Minibinder designs against a Bacillaceae thioesterase family protein

The binder covers the N-terminal strand of the target, a thioesterase family protein from Bacillaceae, along with part of a nearby helix and the C-terminal tail. The 93-residue minibinder lays its first strand alongside the target's, pairing through backbone hydrogen bonds. All structures and binding outcomes here are computational estimates, and none has been measured.

Target sequence: MNSVEMRKIYMDFHFVVDFDDVDYARVVYFGRYYTYAEKAEAHMLRQFGLSNKILCEEYNIGTPIVFSQCHYYQPARLEDQLVVKIQLHDLSEKGFSIHFEIYKEGNDSKLVSGKTDHRFININNFKSTRIPEDLYTKFSQIQKEVNNQW

Starting binder sequence: SFYVLDLVVRVEQDDDGNYRGRITFDLRRYDEDGDYDEDNLPPVSQTVSFTVDPDGNLVATFRLTDRRGDTFFIRVTIDEDGDMDIEVRRRRN

A model of the two together, with the target as the first chain:
């Protein structure tokens, strides 16, 4: 064998806590962390041609959340700069999980960790479905190649 | 902002048994809407040679600085069993 190749893709998502994200004490509402994670997921999937538009219009497939959990370690506050790190896990023909961690930029303080479990469904009848091989290959590529540590 | 580093490392052994690496990296920034930043640099490809560390591992290191001043340090290690490991660290400006 004359050559070996390895690919790694590193991603993270940076944003500033907005006024709409916080309560009177200027602390982020607990549910907003799922919104941050979903935005990061959408950007990640788009990099592999798996936008919601493509899944819906070309494949008739949706990926609703069927389970979620989140652990809160420290609050985030108005104007904090956050980094969202995500990874795809537990891919099967029927679904996958997104694991996420959210940090305050600069000092690596972990604020939140959690996951969302997703099921593949047919959008016309809302029943569970198995995905075609070409989609499975793209999701498998995400699971193998995307890294969140850098 | 959304940041992606797409890194490909290919390693070959030449006729003399020396290891040579080719590193291709593509650092991209996107805005919140997913739009590609027009100031992104094109992908870079570079050939690197490996050295032997004190433990007998083959090591190659590599550095990139983006337009915003963040520096990326890439370390490729091949151990005695032939397993490749890639480590990336980012230093923000």
């Amino acid at each position: 064998m004359n050559s070996v190749e390895m690919r790694k893709i590193y991603m993270d998502f940076h944003f500033v806590v907005d006024f709409d994200d916080v309560d009177y004490a200027r602390v982020v509402y607990f549910g907003r962390y799922y919104t941050y994670a979903e935005k990061a997921e959408a950007h990640m999937l788009r990099q592999f041609g798996l936008s919601n538009k493509i899944l819906c219009e070309e494949y008739n497939i949706g990926t609703p959340i069927v389970f979620s959990q989140c652990h809160y370690y420290q609050p985030a506050r108005l104007e904090d700069q956050l980094v969202v790190k995500i990874q795809l896990h537990d891919l099967s023909e029927k679904g996958f999980s997104i694991h996420f961690e959210i940090y305050k930029e600069g000092n690596d303080s972990k604020l939140v960790s959690g996951k969302t479990d997703h099921r593949f469904i047919n959008i016309n009848n809302f029943k569970s479905t198995r995905i075609p091989e070409d989609l499975y290959t793209k999701f498998s590529q995400i699971q193998k190649e995307v890294n969140n540590q850098w | 902002s959304f940041y992606v580093l797409d890194l490909v490392v290919r390693v070959e052994q030449d006729d003399d048994g020396n290891y040579r690496g080719r590193i291709t990296f593509d650092l991209r920034r996107y805005d919140e809407d997913g739009d590609y930043d027009e100031d992104n640099l094109p992908p870079v490809s570079q050939t690197v040679s490996f050295t032997v560390d004190p433990d007998g591992n083959l090591v190659a290191t590599f550095r990139l600085t983006d337009r915003r001043g963040d520096t990326f340090f890439i370390r490729v290690t091949i151990d005695e069993d032939g397993d490749m490991d890639i480590e990336v660290r980012r230093r923000r400006n």

Every mutation is in the binder. Each design is built on, and compared with, the current lead, which at first is the starting binder.

1. With Y3R and V9I, the binder is predicted to bind far less tightly. In the lead, both positions sit on the first strand, where Y3 pairs with target D12 and rests against target H14 and W150, and V9 pairs with target M6. The variant cannot be placed reliably on the target, and neither mutation can be singled out.

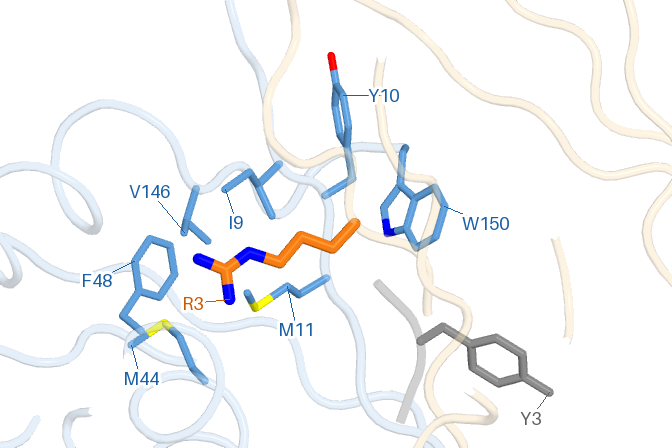
Y3R overlaid on the lead's pose near target Y10, M11 and W150, with the old side chain gray, the new one orange and target residues blue. In every panel, a dashed line is a polar contact in that particular model; the text follows the consensus of the predictions, so the two can differ.

2. Introducing S1D and V4P sharply lowers the predicted affinity, and no convincing complex forms. In the lead, S1 pairs with target H14, while V4 lies against target M11 and Q47. Proline lacks a backbone NH and fits poorly in strands, so it may disrupt the pairing strand, though S1D could also contribute.

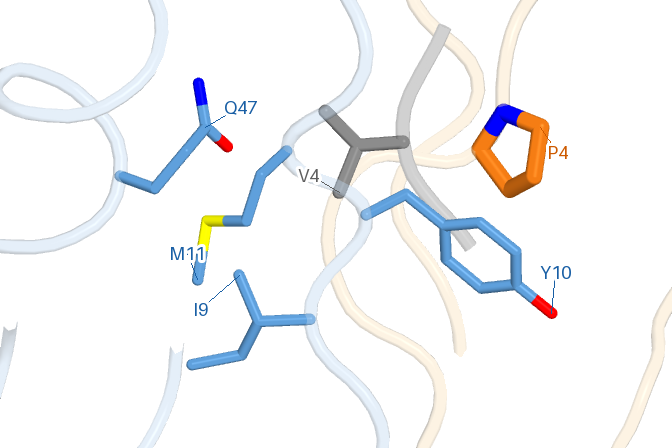
V4P with target I9, Y10, M11 and Q47.

3. The computed verdict on L7F, R10M, I86M and R90Y is strongly detrimental. The lead's L7 pairs with target K8, and R10 touches target S3. On the seventh strand, I86 meets target M6 and K8, and R90 forms a salt bridge with target D12. Tyrosine cannot keep that charge pair, but the variant's placement is too uncertain to establish a cause.

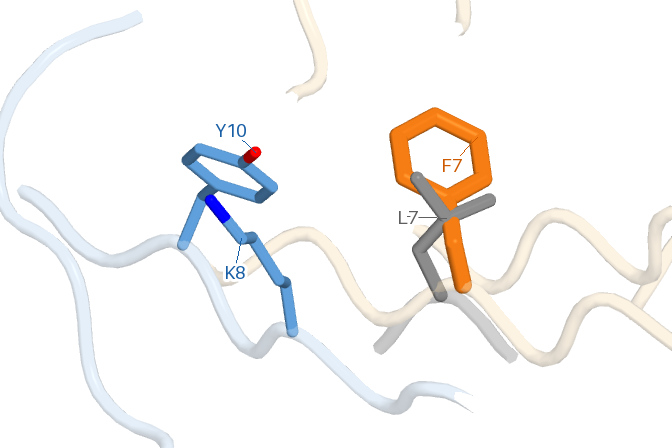
L7F overlaid on the lead's pose, beside target K8 and Y10.

4. With V9F, E12L, Y30F and R92E, modelled binding is much weaker, and the binder sits differently on the target. Position 9 loses its pairing with target M6 and only grazes target F30, while position 12 loses its faint contact with target N2 and S3. Binder F30, on the second strand, lacks the hydroxyl that bonded to target Q47. Loop residue 92 trades a salt bridge with target E105 for one with target R119, apparently poor compensation for the lost contacts.

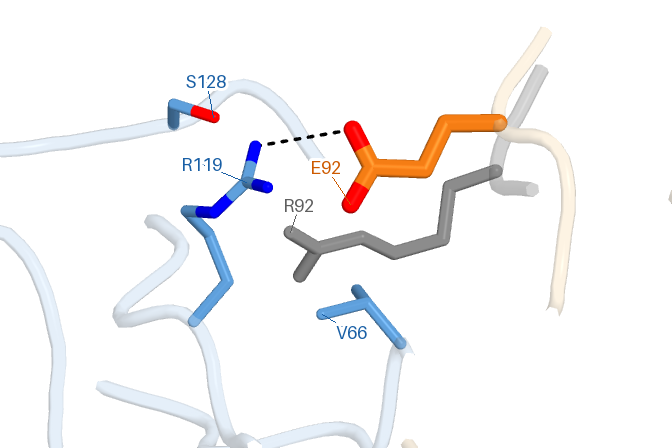
R92E with the old binder overlaid on the new pose, near target V66, R119 and S128.

5. Introducing L7N and V11F greatly reduces the expected affinity and leaves the binding mode unresolved. In the lead, these positions pair with target K8 and V4, respectively. Asparagine favors strands less than leucine does, and phenylalanine needs more room than valine, so either might disturb the pairing.

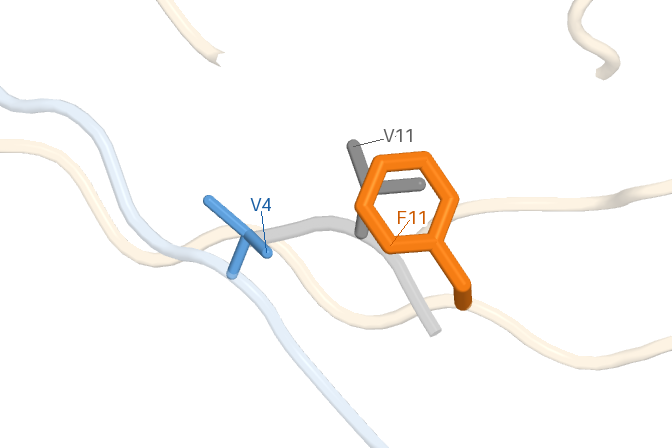
V11F overlaid on the lead's pose, beside target V4.

6. The Y3T, V4Q, V8L and R90S variant is predicted to be a large step down, with no dependable docked structure. The mutations remove the ring lying against target H14 and W150, the salt bridge to target D12, and the valines touching target M11 and Q47 (position 4) and target E5 and R7 (position 8). Smaller side chains at 3 and 90 may leave target W150 less covered.

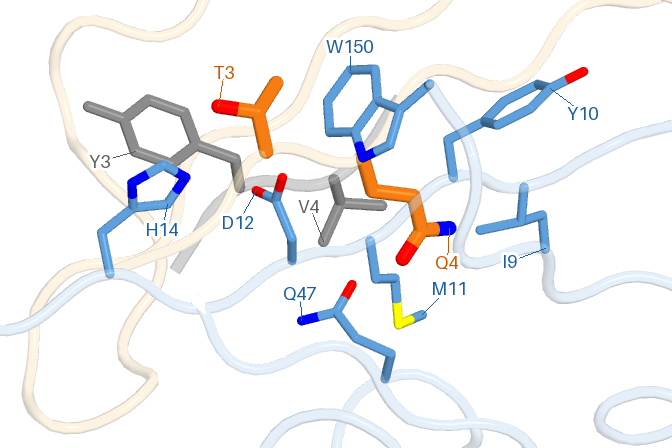
Y3T and V4Q overlaid on the lead's pose, near target M11, D12, H14, Q47 and W150.

7. With S1D, L7R, I86L and R90D, the binder appears to bind much less tightly in the model, which finds no clear position for it. In the lead's arrangement, R7 would bring a positive charge near target K8, and D90 would replace attraction to target D12 with repulsion. Both are plausible liabilities, though neither is separated from the changes at 1 and 86.

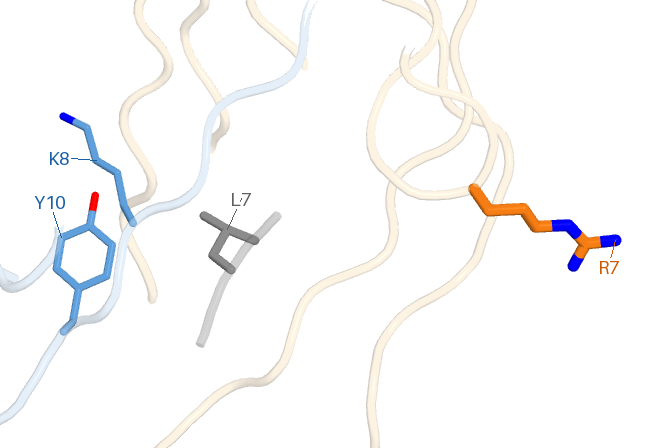
L7R overlaid on the lead's pose, beside target K8 and Y10.

8. Introducing V4R, V11L, E12S and F72W raises the predicted affinity, and this design becomes the current lead. R4 keeps the contact with target M11, reaches target I9 and hydrogen-bonds to target Q47, which loses its bonds to binder R28 and Y30. Arginine may suit this site because it combines a nonpolar stem with a polar tip. L11 still pairs with target V4 and adds contact with target M6, S12 settles against target S3, and position 72, on the sixth strand, shifts from target W150 to Y10. The gain belongs to the mutations as a set.

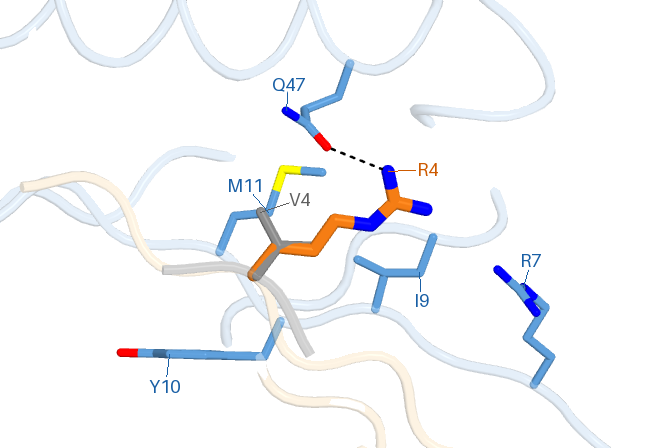
V4R with target R7, I9, Y10, M11 and Q47.

9. The S12N, Y30Q, I86E and R92H variant comes out as strongly detrimental in the calculation. N12 only brushes target N2 and S3, Q30 leaves target Q47 to hydrogen-bond with target H43, and H92 loses the arginine's bond to target Q81. E86 stays against target K8 and Y10 and adds hydrogen bonds to target Y10 and N147. These polar gains may not repay the loss of nonpolar contact, including that of binder F2 with target Q47 and binder W72 with target Y10.

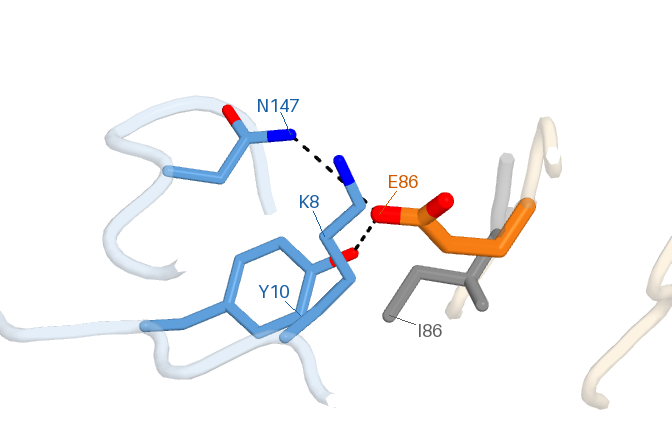
I86E with the old binder overlaid on the new pose, near target K8, Y10 and N147.

10. With F2Q and L5Y, predicted binding is far weaker, and the complex is poorly defined. The lead's F2 nestles among target M11, H43 and Q47, while L5 pairs with and lies against target Y10. Glutamine is probably a poor substitute for a ring that bridges the target's strand and helix, although the bulkier Y5 may share responsibility.

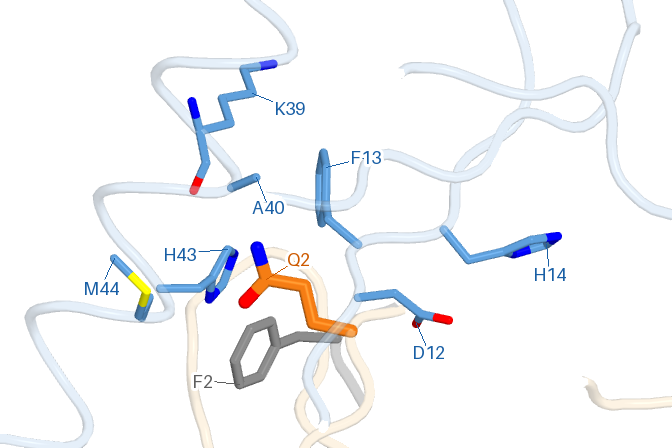
F2Q overlaid on the lead's pose, near target F13, A40, H43 and M44.

11. Introducing D6N and R10Y cuts the computed affinity severely, and the binder has no credible placement. In the lead, D6 forms a salt bridge with target R7, and R10 touches target S3. Asparagine keeps roughly the shape of aspartate without its charge, so it gives up that bridge.

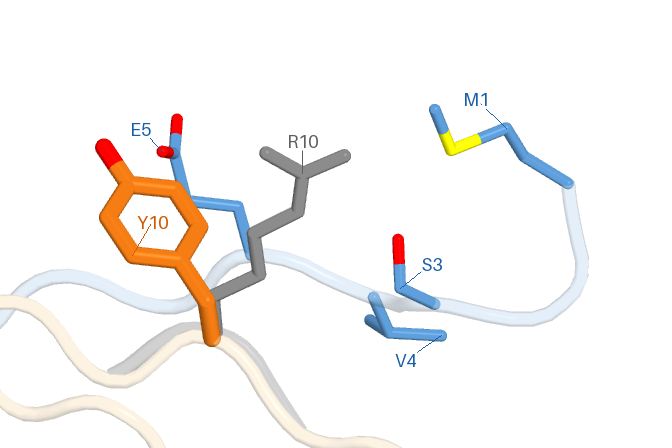
R10Y overlaid on the lead's pose, near target M1, S3, V4 and E5.

12. The R10Y and R92E variant is modelled as about neutral, and the lead stays. Binder Y10 lies against target E5 in place of S3, while E92 loses the hydrogen bond to target Q81 and only skims it and target E105. Since tyrosine is tolerated here, D6N is the likelier cause of the drop in design 11, unless R92E is compensating.

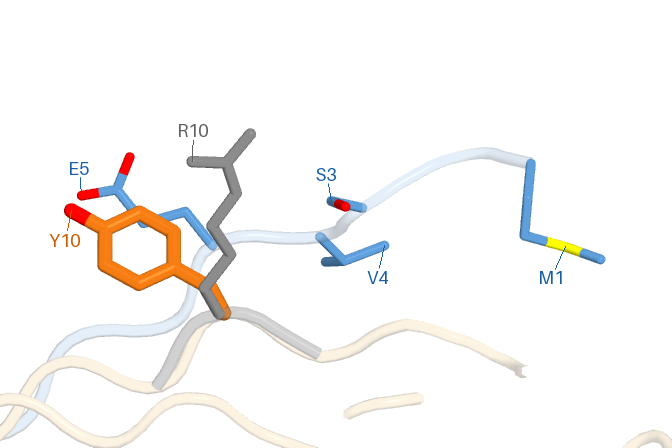
R10Y with target M1, S3, V4 and E5.

13. With F2L, R4Y, L5F and E32D, the binder is expected to bind far less tightly. L2 still meets target M11, H43 and Q47, and F5 still pairs with target Y10. Y4 covers target I9 and M11 but lacks the arginine's hydrogen bond to target Q47. Loop residue 32 loses a backbone hydrogen bond to target H43, and binder W72 leaves target Y10. These losses may matter, but with so much retained, the contacts do not fully explain the drop.

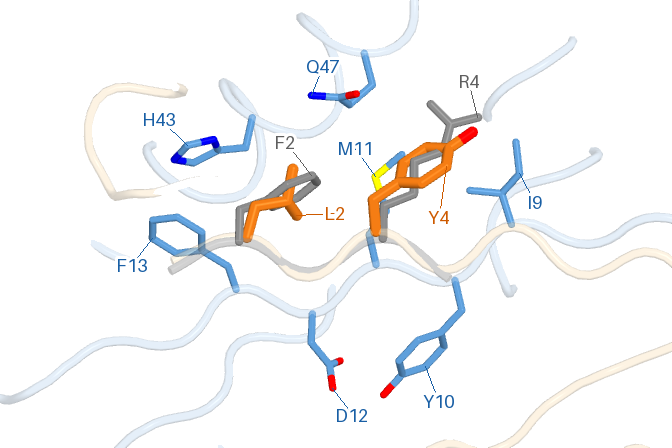
F2L and R4Y with target I9, M11, F13, H43 and Q47.

14. Introducing Y3R and G82L increases the predicted affinity, making this the current lead. R3 keeps the backbone pairing with target D12, adds a salt bridge to it and touches target H14. On the seventh strand, L82 reaches target V4, where glycine only grazed target M6. Both the charge pair and the added nonpolar contact may help. Y3R also appears in design 1, so its effect may depend on the accompanying mutations and the background.

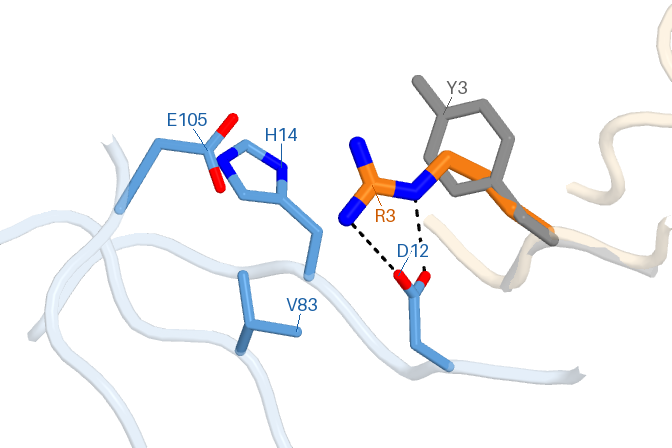
Y3R with target D12, H14, V83 and E105.

15. The computed verdict on V9M and V88I is beneficial, and both are carried forward. M9 keeps its pairing with target M6 and adds side-chain contact with it. I88, on the seventh strand, extends from target Y10 to W150. Binder R3 and L5 also come against target W150, although binder R3 leaves target H14 and binder W72 leaves target Y10. Fuller coverage of nonpolar target side chains is a reasonable explanation for the pair's gain.

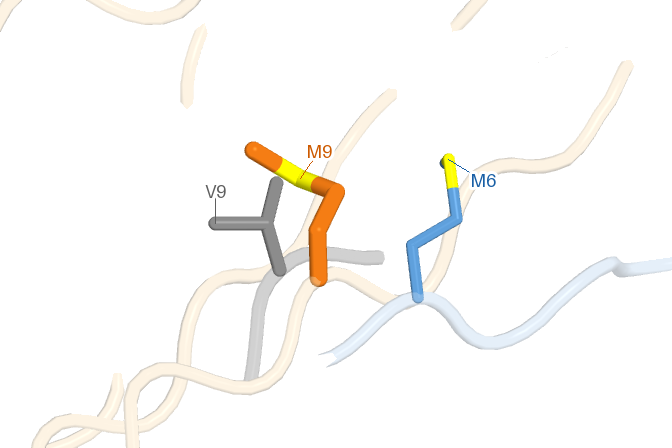
V9M beside target M6.

Design 15 is the best overall, with a confidently modelled interface and far stronger predicted binding than the starting binder. It carries Y3R, V4R, V9M, V11L, E12S, F72W, G82L and V88I.

Final binder sequence: SFRRLDLVMRLSQDDDGNYRGRITFDLRRYDEDGDYDEDNLPPVSQTVSFTVDPDGNLVATFRLTDRRGDTWFIRVTIDEDLDMDIEIRRRRN

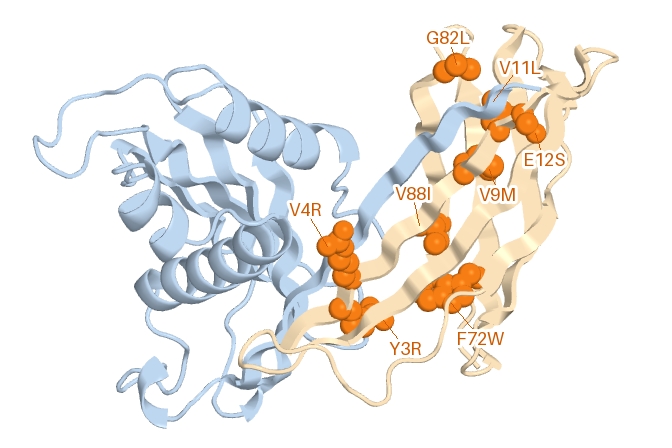
The final complex, with the target pale blue, the binder pale orange and side chains that differ from the start as orange spheres.

The predictions favor an unbroken binder strand, with positions 1, 3, 5, 7, 9 and 11 pairing along the target from H14 to V4. Around it they favor nonpolar cover: F2 between the target's strand and helix, M9, L11, I78 and M84 on target M6, L82 on target V4, I86 on target K8, and L5, L7, L27, W72 and I88 around target Y10 and W150. The preferred polar partners are R3 for target D12, D6 for target R7, and R4 and Y30 for target Q47. Positions 10 and 92 appear more tolerant.

The predictions argue against proline in the pairing strand, polar replacements at 2, 7 or 86, and loss of the charge at 6 or 90. Because every design changes several residues at once, these preferences are inferences from combinations.